# A nanobody against the strand edges of an IPPc domain

An exposed β-strand offers backbone hydrogen bonds to any chain that lines up beside it. The chemical problem is to achieve that alignment while also suiting the greasy, polar and charged side chains nearby. Here the strands belong to an IPPc domain-containing protein from Spiruromorpha, and the binder is a nanobody.

Target sequence: MNALDWRIICVTYNVNTKKPESGQIHELFPHEDTKDAVIVAVGLQELSHLEIFGTIPAETTWLSLLTSWMSAHGKSLLCKTSLAWNLLLIFAQLEIFPLVNEISSRQSRSSLGGLTGHKGSVSLRIKFKDESSLVFITSHLLPNASNYEKRCLQYKNGKVCAFDDVTRSSDENNSVIWLGDFNWRVDQLTSQEMI

Starting nanobody: QVQLVESGGGLVQAGGSLKVSCAASGRTSSFPMMAWFRQAPGKEREFVSGISIPGIKYYADSVKGRFTISRDNTKNTVSLQMDSLKPEDTAVYYCAADEKSGFLSRDPEDYDYWGQGTQVTVSS

All structures and outcomes here are computed predictions about the interface, not measurements. Numbering runs sequentially along each chain rather than following an antibody scheme.

At the start, the binder's CDR2 loop pairs with the backbone of target N101 and I103, while CDR3 pairs with target L78 and K80. Each mutant is made from the running best, initially this starting design.

## Position 58 in CDR2

The first mutation is Y to F at position 58, where the tyrosine rests against target I103 and L124 and hydrogen-bonds to target S105. The mutant is predicted to outperform the starting design and becomes the running best. The phenylalanine lies along target I103, S104 and S105, although binder K57 loses its backbone bond to target N101. The hydroxyl may cost more to desolvate than its hydrogen bond repays.

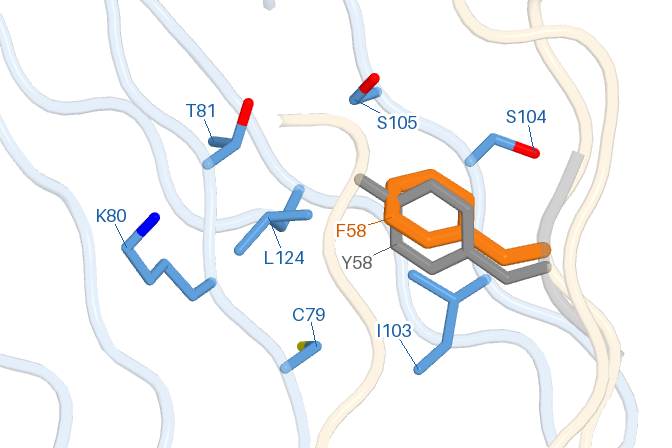
Y to F at position 58 near target I103, S104, S105 and L124, with the old side chain gray, the new one orange and target residues blue. Dashes in these pictures mark polar contacts in a single prediction; the text follows the consensus of the predictions, so the two can differ.

Next, F to I at position 58 replaces the ring lying along target residues 103 to 105. Following this mutation, the nanobody is predicted to bind far more weakly. It has no reliable placement on the target, which suggests that a branched aliphatic group cannot stand in for the flat ring.

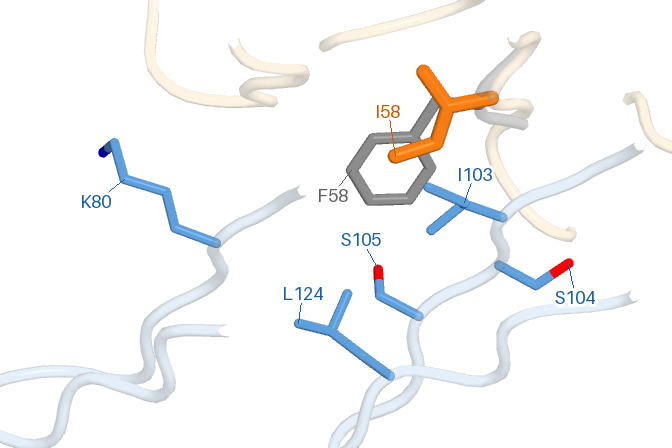
F to I at position 58, beside target I103, S104, S105 and L124.

## The paired backbones and their neighbors

One mutant combines L to F at position 104 with D to S at position 107. The leucine pairs with the backbone of target L78 and K80 and touches target C79 and I103; the aspartate forms a salt bridge with target K80 and a hydrogen bond with target S82. Relative to the running best, the pair sharply lowers predicted affinity. No dependable complex emerges, and crowding by the ring, loss of the charge, or both could be responsible.

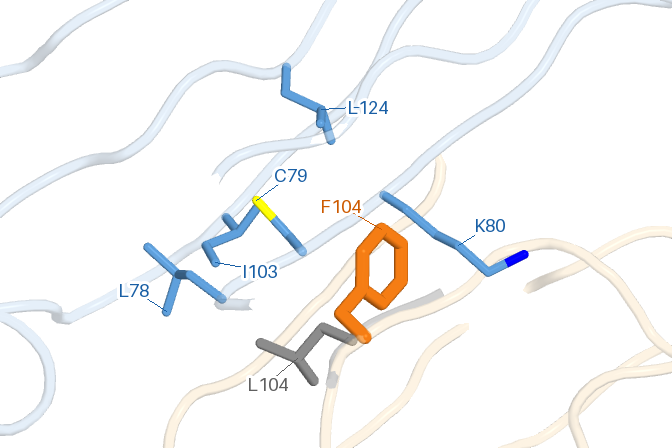
L to F at position 104, near target L78, C79, K80 and I103.

Another joins K to P at position 57 with L to V at position 104. The lysine's backbone bonds to target I103, and the leucine's to target L78 and K80. Against the running best, the prediction is far worse, with no settled binding geometry. Proline lacks an amide hydrogen and could disrupt strand pairing, but its effect is not separated from the valine's.

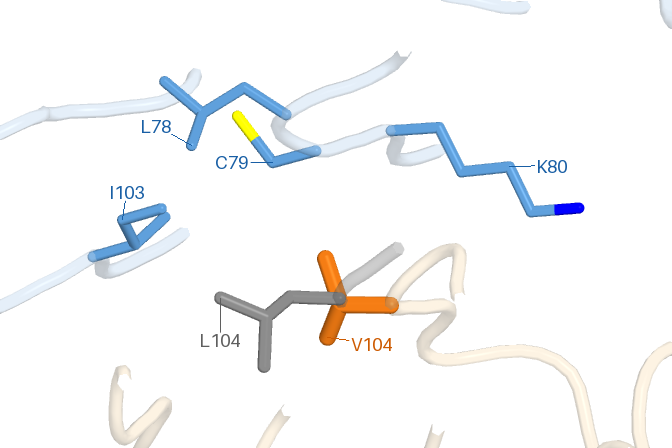
L to V at position 104, near target L78, C79, K80 and I103.

Taken alone, L to I at position 104 reshapes the side chain touching target C79 and I103. This variant shows essentially no change in computed affinity, and leucine stays. Isoleucine keeps the same packing and backbone bonds, which probably explains the tolerance. Elsewhere, binder K57 regains its bond to target N101, while binder I56 loses touch with target F97.

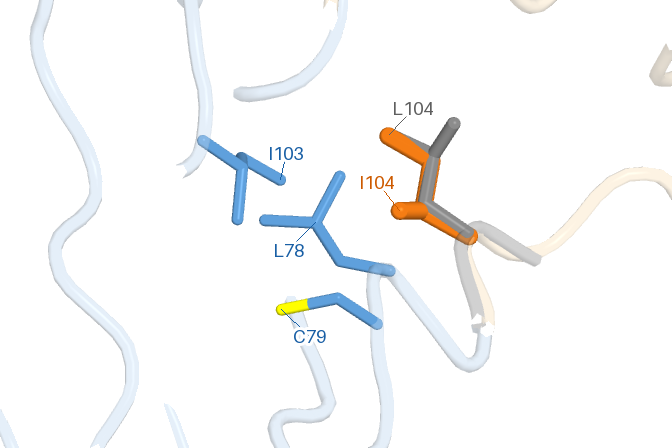
L to I at position 104, beside target L78, C79 and I103.

## CDR3 around target K80 and T81

F to N at position 103 exchanges a ring lying against target L77 and K80 for a small amide. The mutant is predicted to fall far short of the running best. It cannot be placed with confidence, plausibly because asparagine covers the target's leucine and the hydrocarbon stem of its lysine poorly.

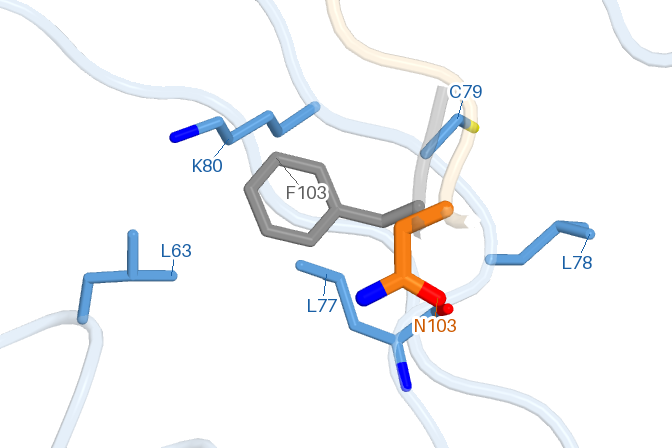
F to N at position 103, near target L63, L77 and K80.

D to V at position 107 replaces the carboxylate that engages target K80 and S82. After this change, binding is expected to be much weaker. No trustworthy bound structure is available to inspect, but valine can form neither the salt bridge nor the side-chain hydrogen bond, a likely cause.

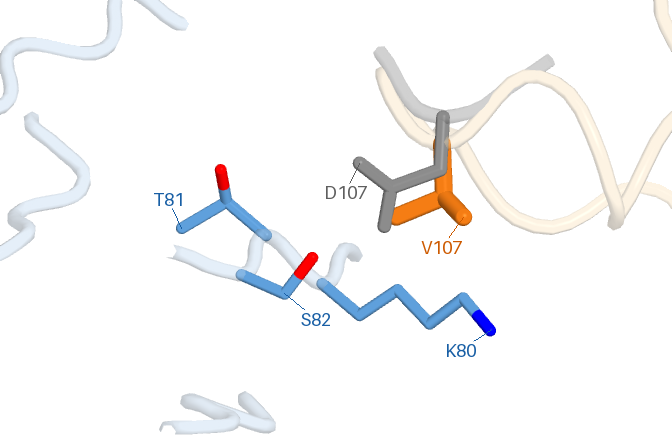
D to V at position 107, near target K80, T81 and S82.

R to D at position 106 reverses the charge of a binder residue that only grazes target K80, T81 and S105. With the running best as the baseline, the mutation raises predicted affinity and is carried forward. The aspartate nestles against target T81 and hydrogen-bonds to it, while binder D107 loses its bond to target S82. The shorter side chain probably fits better, and negative charge may suit the surroundings of target K80.

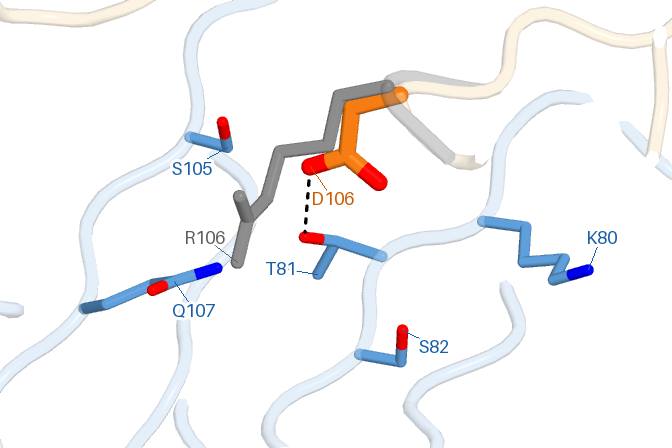
R to D at position 106, among target K80, T81, S82 and S105.

D to M at position 110 alters another salt-bridge partner of target K80. The computed result is worse than the running best. Methionine reaches target L63, but this nonpolar contact apparently does not repay the lost ion pair.

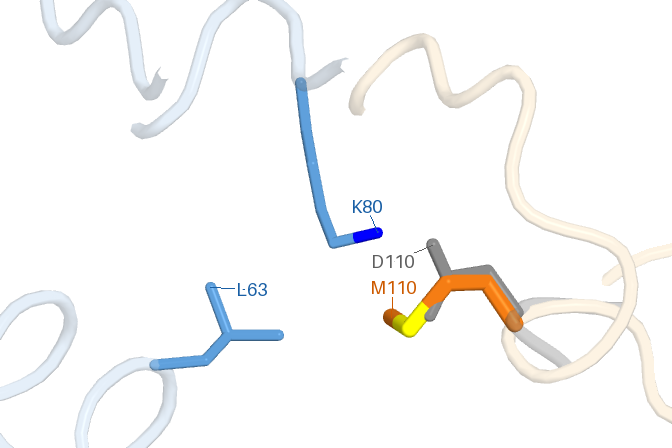
D to M at position 110, with target L63 and K80.

S to E at position 105 puts an acid where the binder's serine just brushes target K80. This variant suffers a large loss in predicted affinity and yields no convincing complex. The contacts do not explain why; perhaps the loop needs a small residue here.

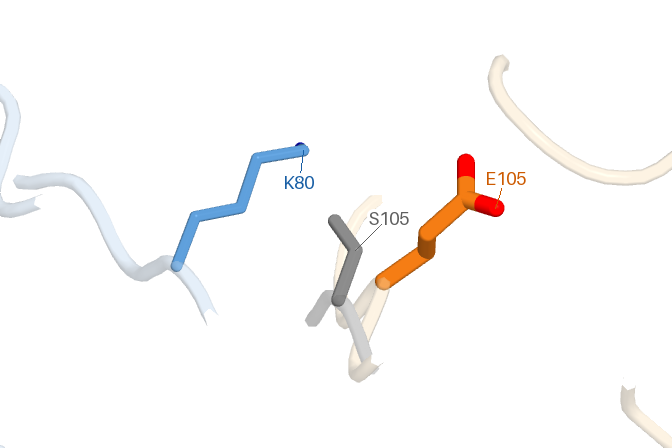
S to E at position 105, beside target K80.

## Across the binding loops

K to N at position 57 comes with L to S at position 104. In the running best, the lysine's backbone pairs with target N101 and I103, while the leucine pairs with target L78 and K80 and touches target C79 and I103. The mutant roughly matches the running best in the prediction and is not kept. These backbone bonds all survive, and serine still touches target C79, though not I103. Binder D106 gains a bond to target S105, and binder F58 loses a contact it now has with target L124. Both mutated positions seem to work mainly through their backbones.

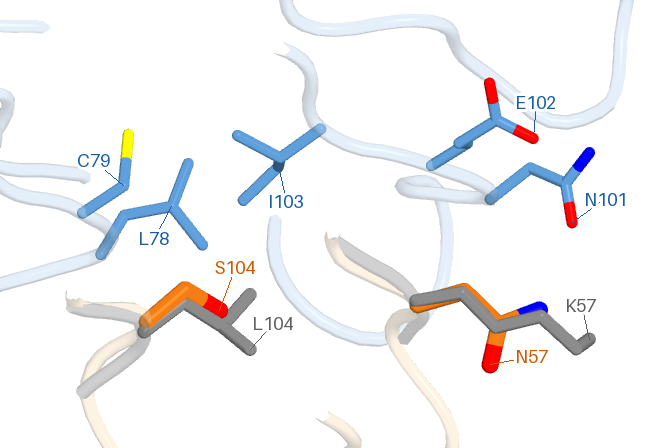
L to S at position 104 and K to N at position 57, with target L78, C79, N101 and I103.

K to F at position 57 accompanies D to E at position 106, changing the residues bonded to target N101 and I103 and to target T81, respectively. Following these mutations, modelled binding is weaker. F57 keeps the backbone bonds, and E106 bonds to target T81 and S105. However, binder Y59 loses its backbone bond to target I103, and binder F58 and D61 lose their packing against target L124 and R106, respectively. Either mutation might be shifting the CDR2 side of the interface.

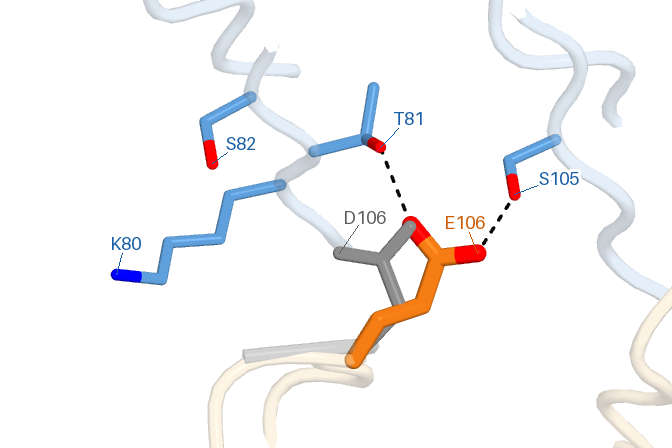
D to E at position 106, near target K80, T81 and S105.

G to R at position 55 is paired with D to L at position 107. The glycine scarcely meets target N101, whereas the aspartate forms a salt bridge with target K80. Compared with the running best, the pair greatly lowers predicted affinity. Arginine finds no lasting partner, leucine leans on target S82, and binder D106 gains a bond to target S105. Losing the salt bridge is a plausible cause, as with valine here, though the arginine may contribute.

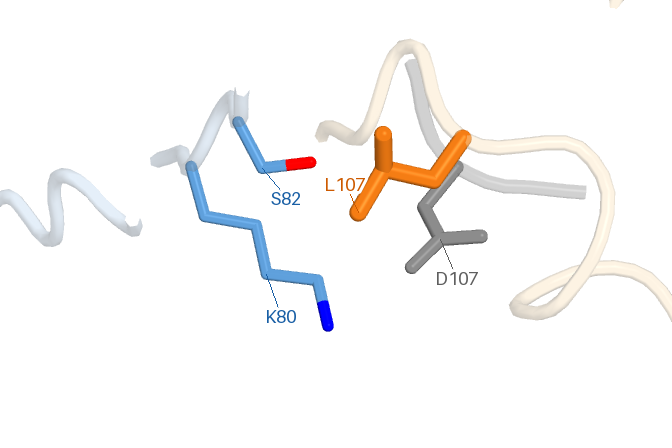
D to L at position 107, with target K80 and S82.

F to Y at position 58 is combined with L to V at position 104. The phenylalanine covers target I103, S104, S105 and L124, and the leucine touches target C79 and I103. The prediction is worse than for the running best. Valine preserves the leucine's contacts, while tyrosine bonds to target S105 and loses target L124. This agrees with the earlier preference for phenylalanine, without excluding a cost from valine.

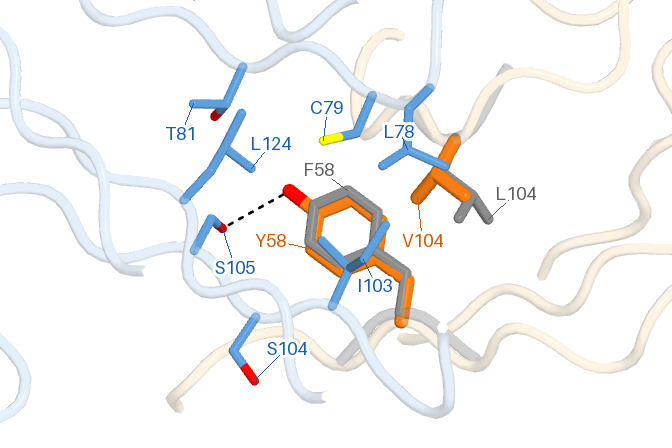
F to Y at position 58 and L to V at position 104, with target C79, I103, S105 and L124.

M to I at position 33 comes with F to Y at position 103. The methionine, in CDR1, makes no consistent target contact, and the phenylalanine lies against target L77 and K80. This variant gains predicted affinity and becomes the running best. I33 likewise has no stable partner, Y103 keeps the ring's contacts, and binder L104 loses touch with target I103. The contacts do not explain the gain, and neither mutation can be credited alone.

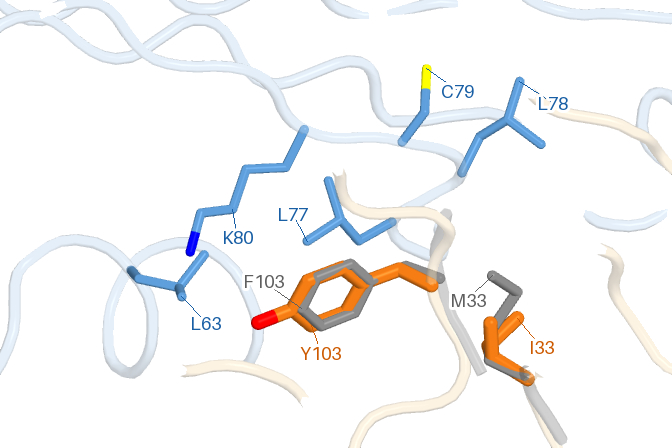
F to Y at position 103 and M to I at position 33, with target L63, L77 and K80.

## The whole interface

The overall best design carries I33, F58, Y103 and D106. Its interface is confidently modelled, and it is predicted to bind far better than the starting nanobody.

Final sequence: QVQLVESGGGLVQAGGSLKVSCAASGRTSSFPIMAWFRQAPGKEREFVSGISIPGIKFYADSVKGRFTISRDNTKNTVSLQMDSLKPEDTAVYYCAADEKSGYLSDDPEDYDYWGQGTQVTVSS

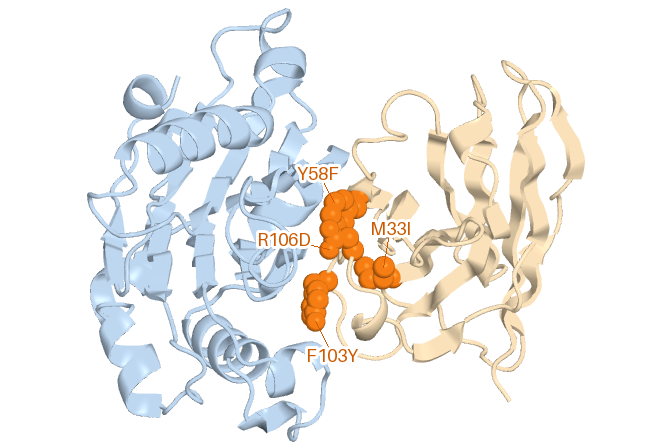
The final complex, with the target pale blue, the binder pale orange and side chains that differ from the start as orange spheres.

The predictions favor a binder that pairs with both target strands, through the backbones of positions 57 and 59 in CDR2 and 104 in CDR3. Side chains have some freedom there: isoleucine at 104 is tolerated, as is serine together with asparagine at 57. Binder I56 adds nonpolar packing, and framework D61 and K64 form salt bridges with target R106 and E102, though these go untested.

Side-chain preferences are clearer elsewhere in the binder. The models favor phenylalanine at 58, an aromatic ring at 103 (best as tyrosine alongside I33), aspartate at 106 against target T81, and aspartates at 107 and 110 for target K80. They argue against removing either ring, trading the acids at 107 or 110 for nonpolar groups, or placing glutamate at 105. Proline at 57 and phenylalanine at 104 are also suspect, although each appears only alongside another mutation.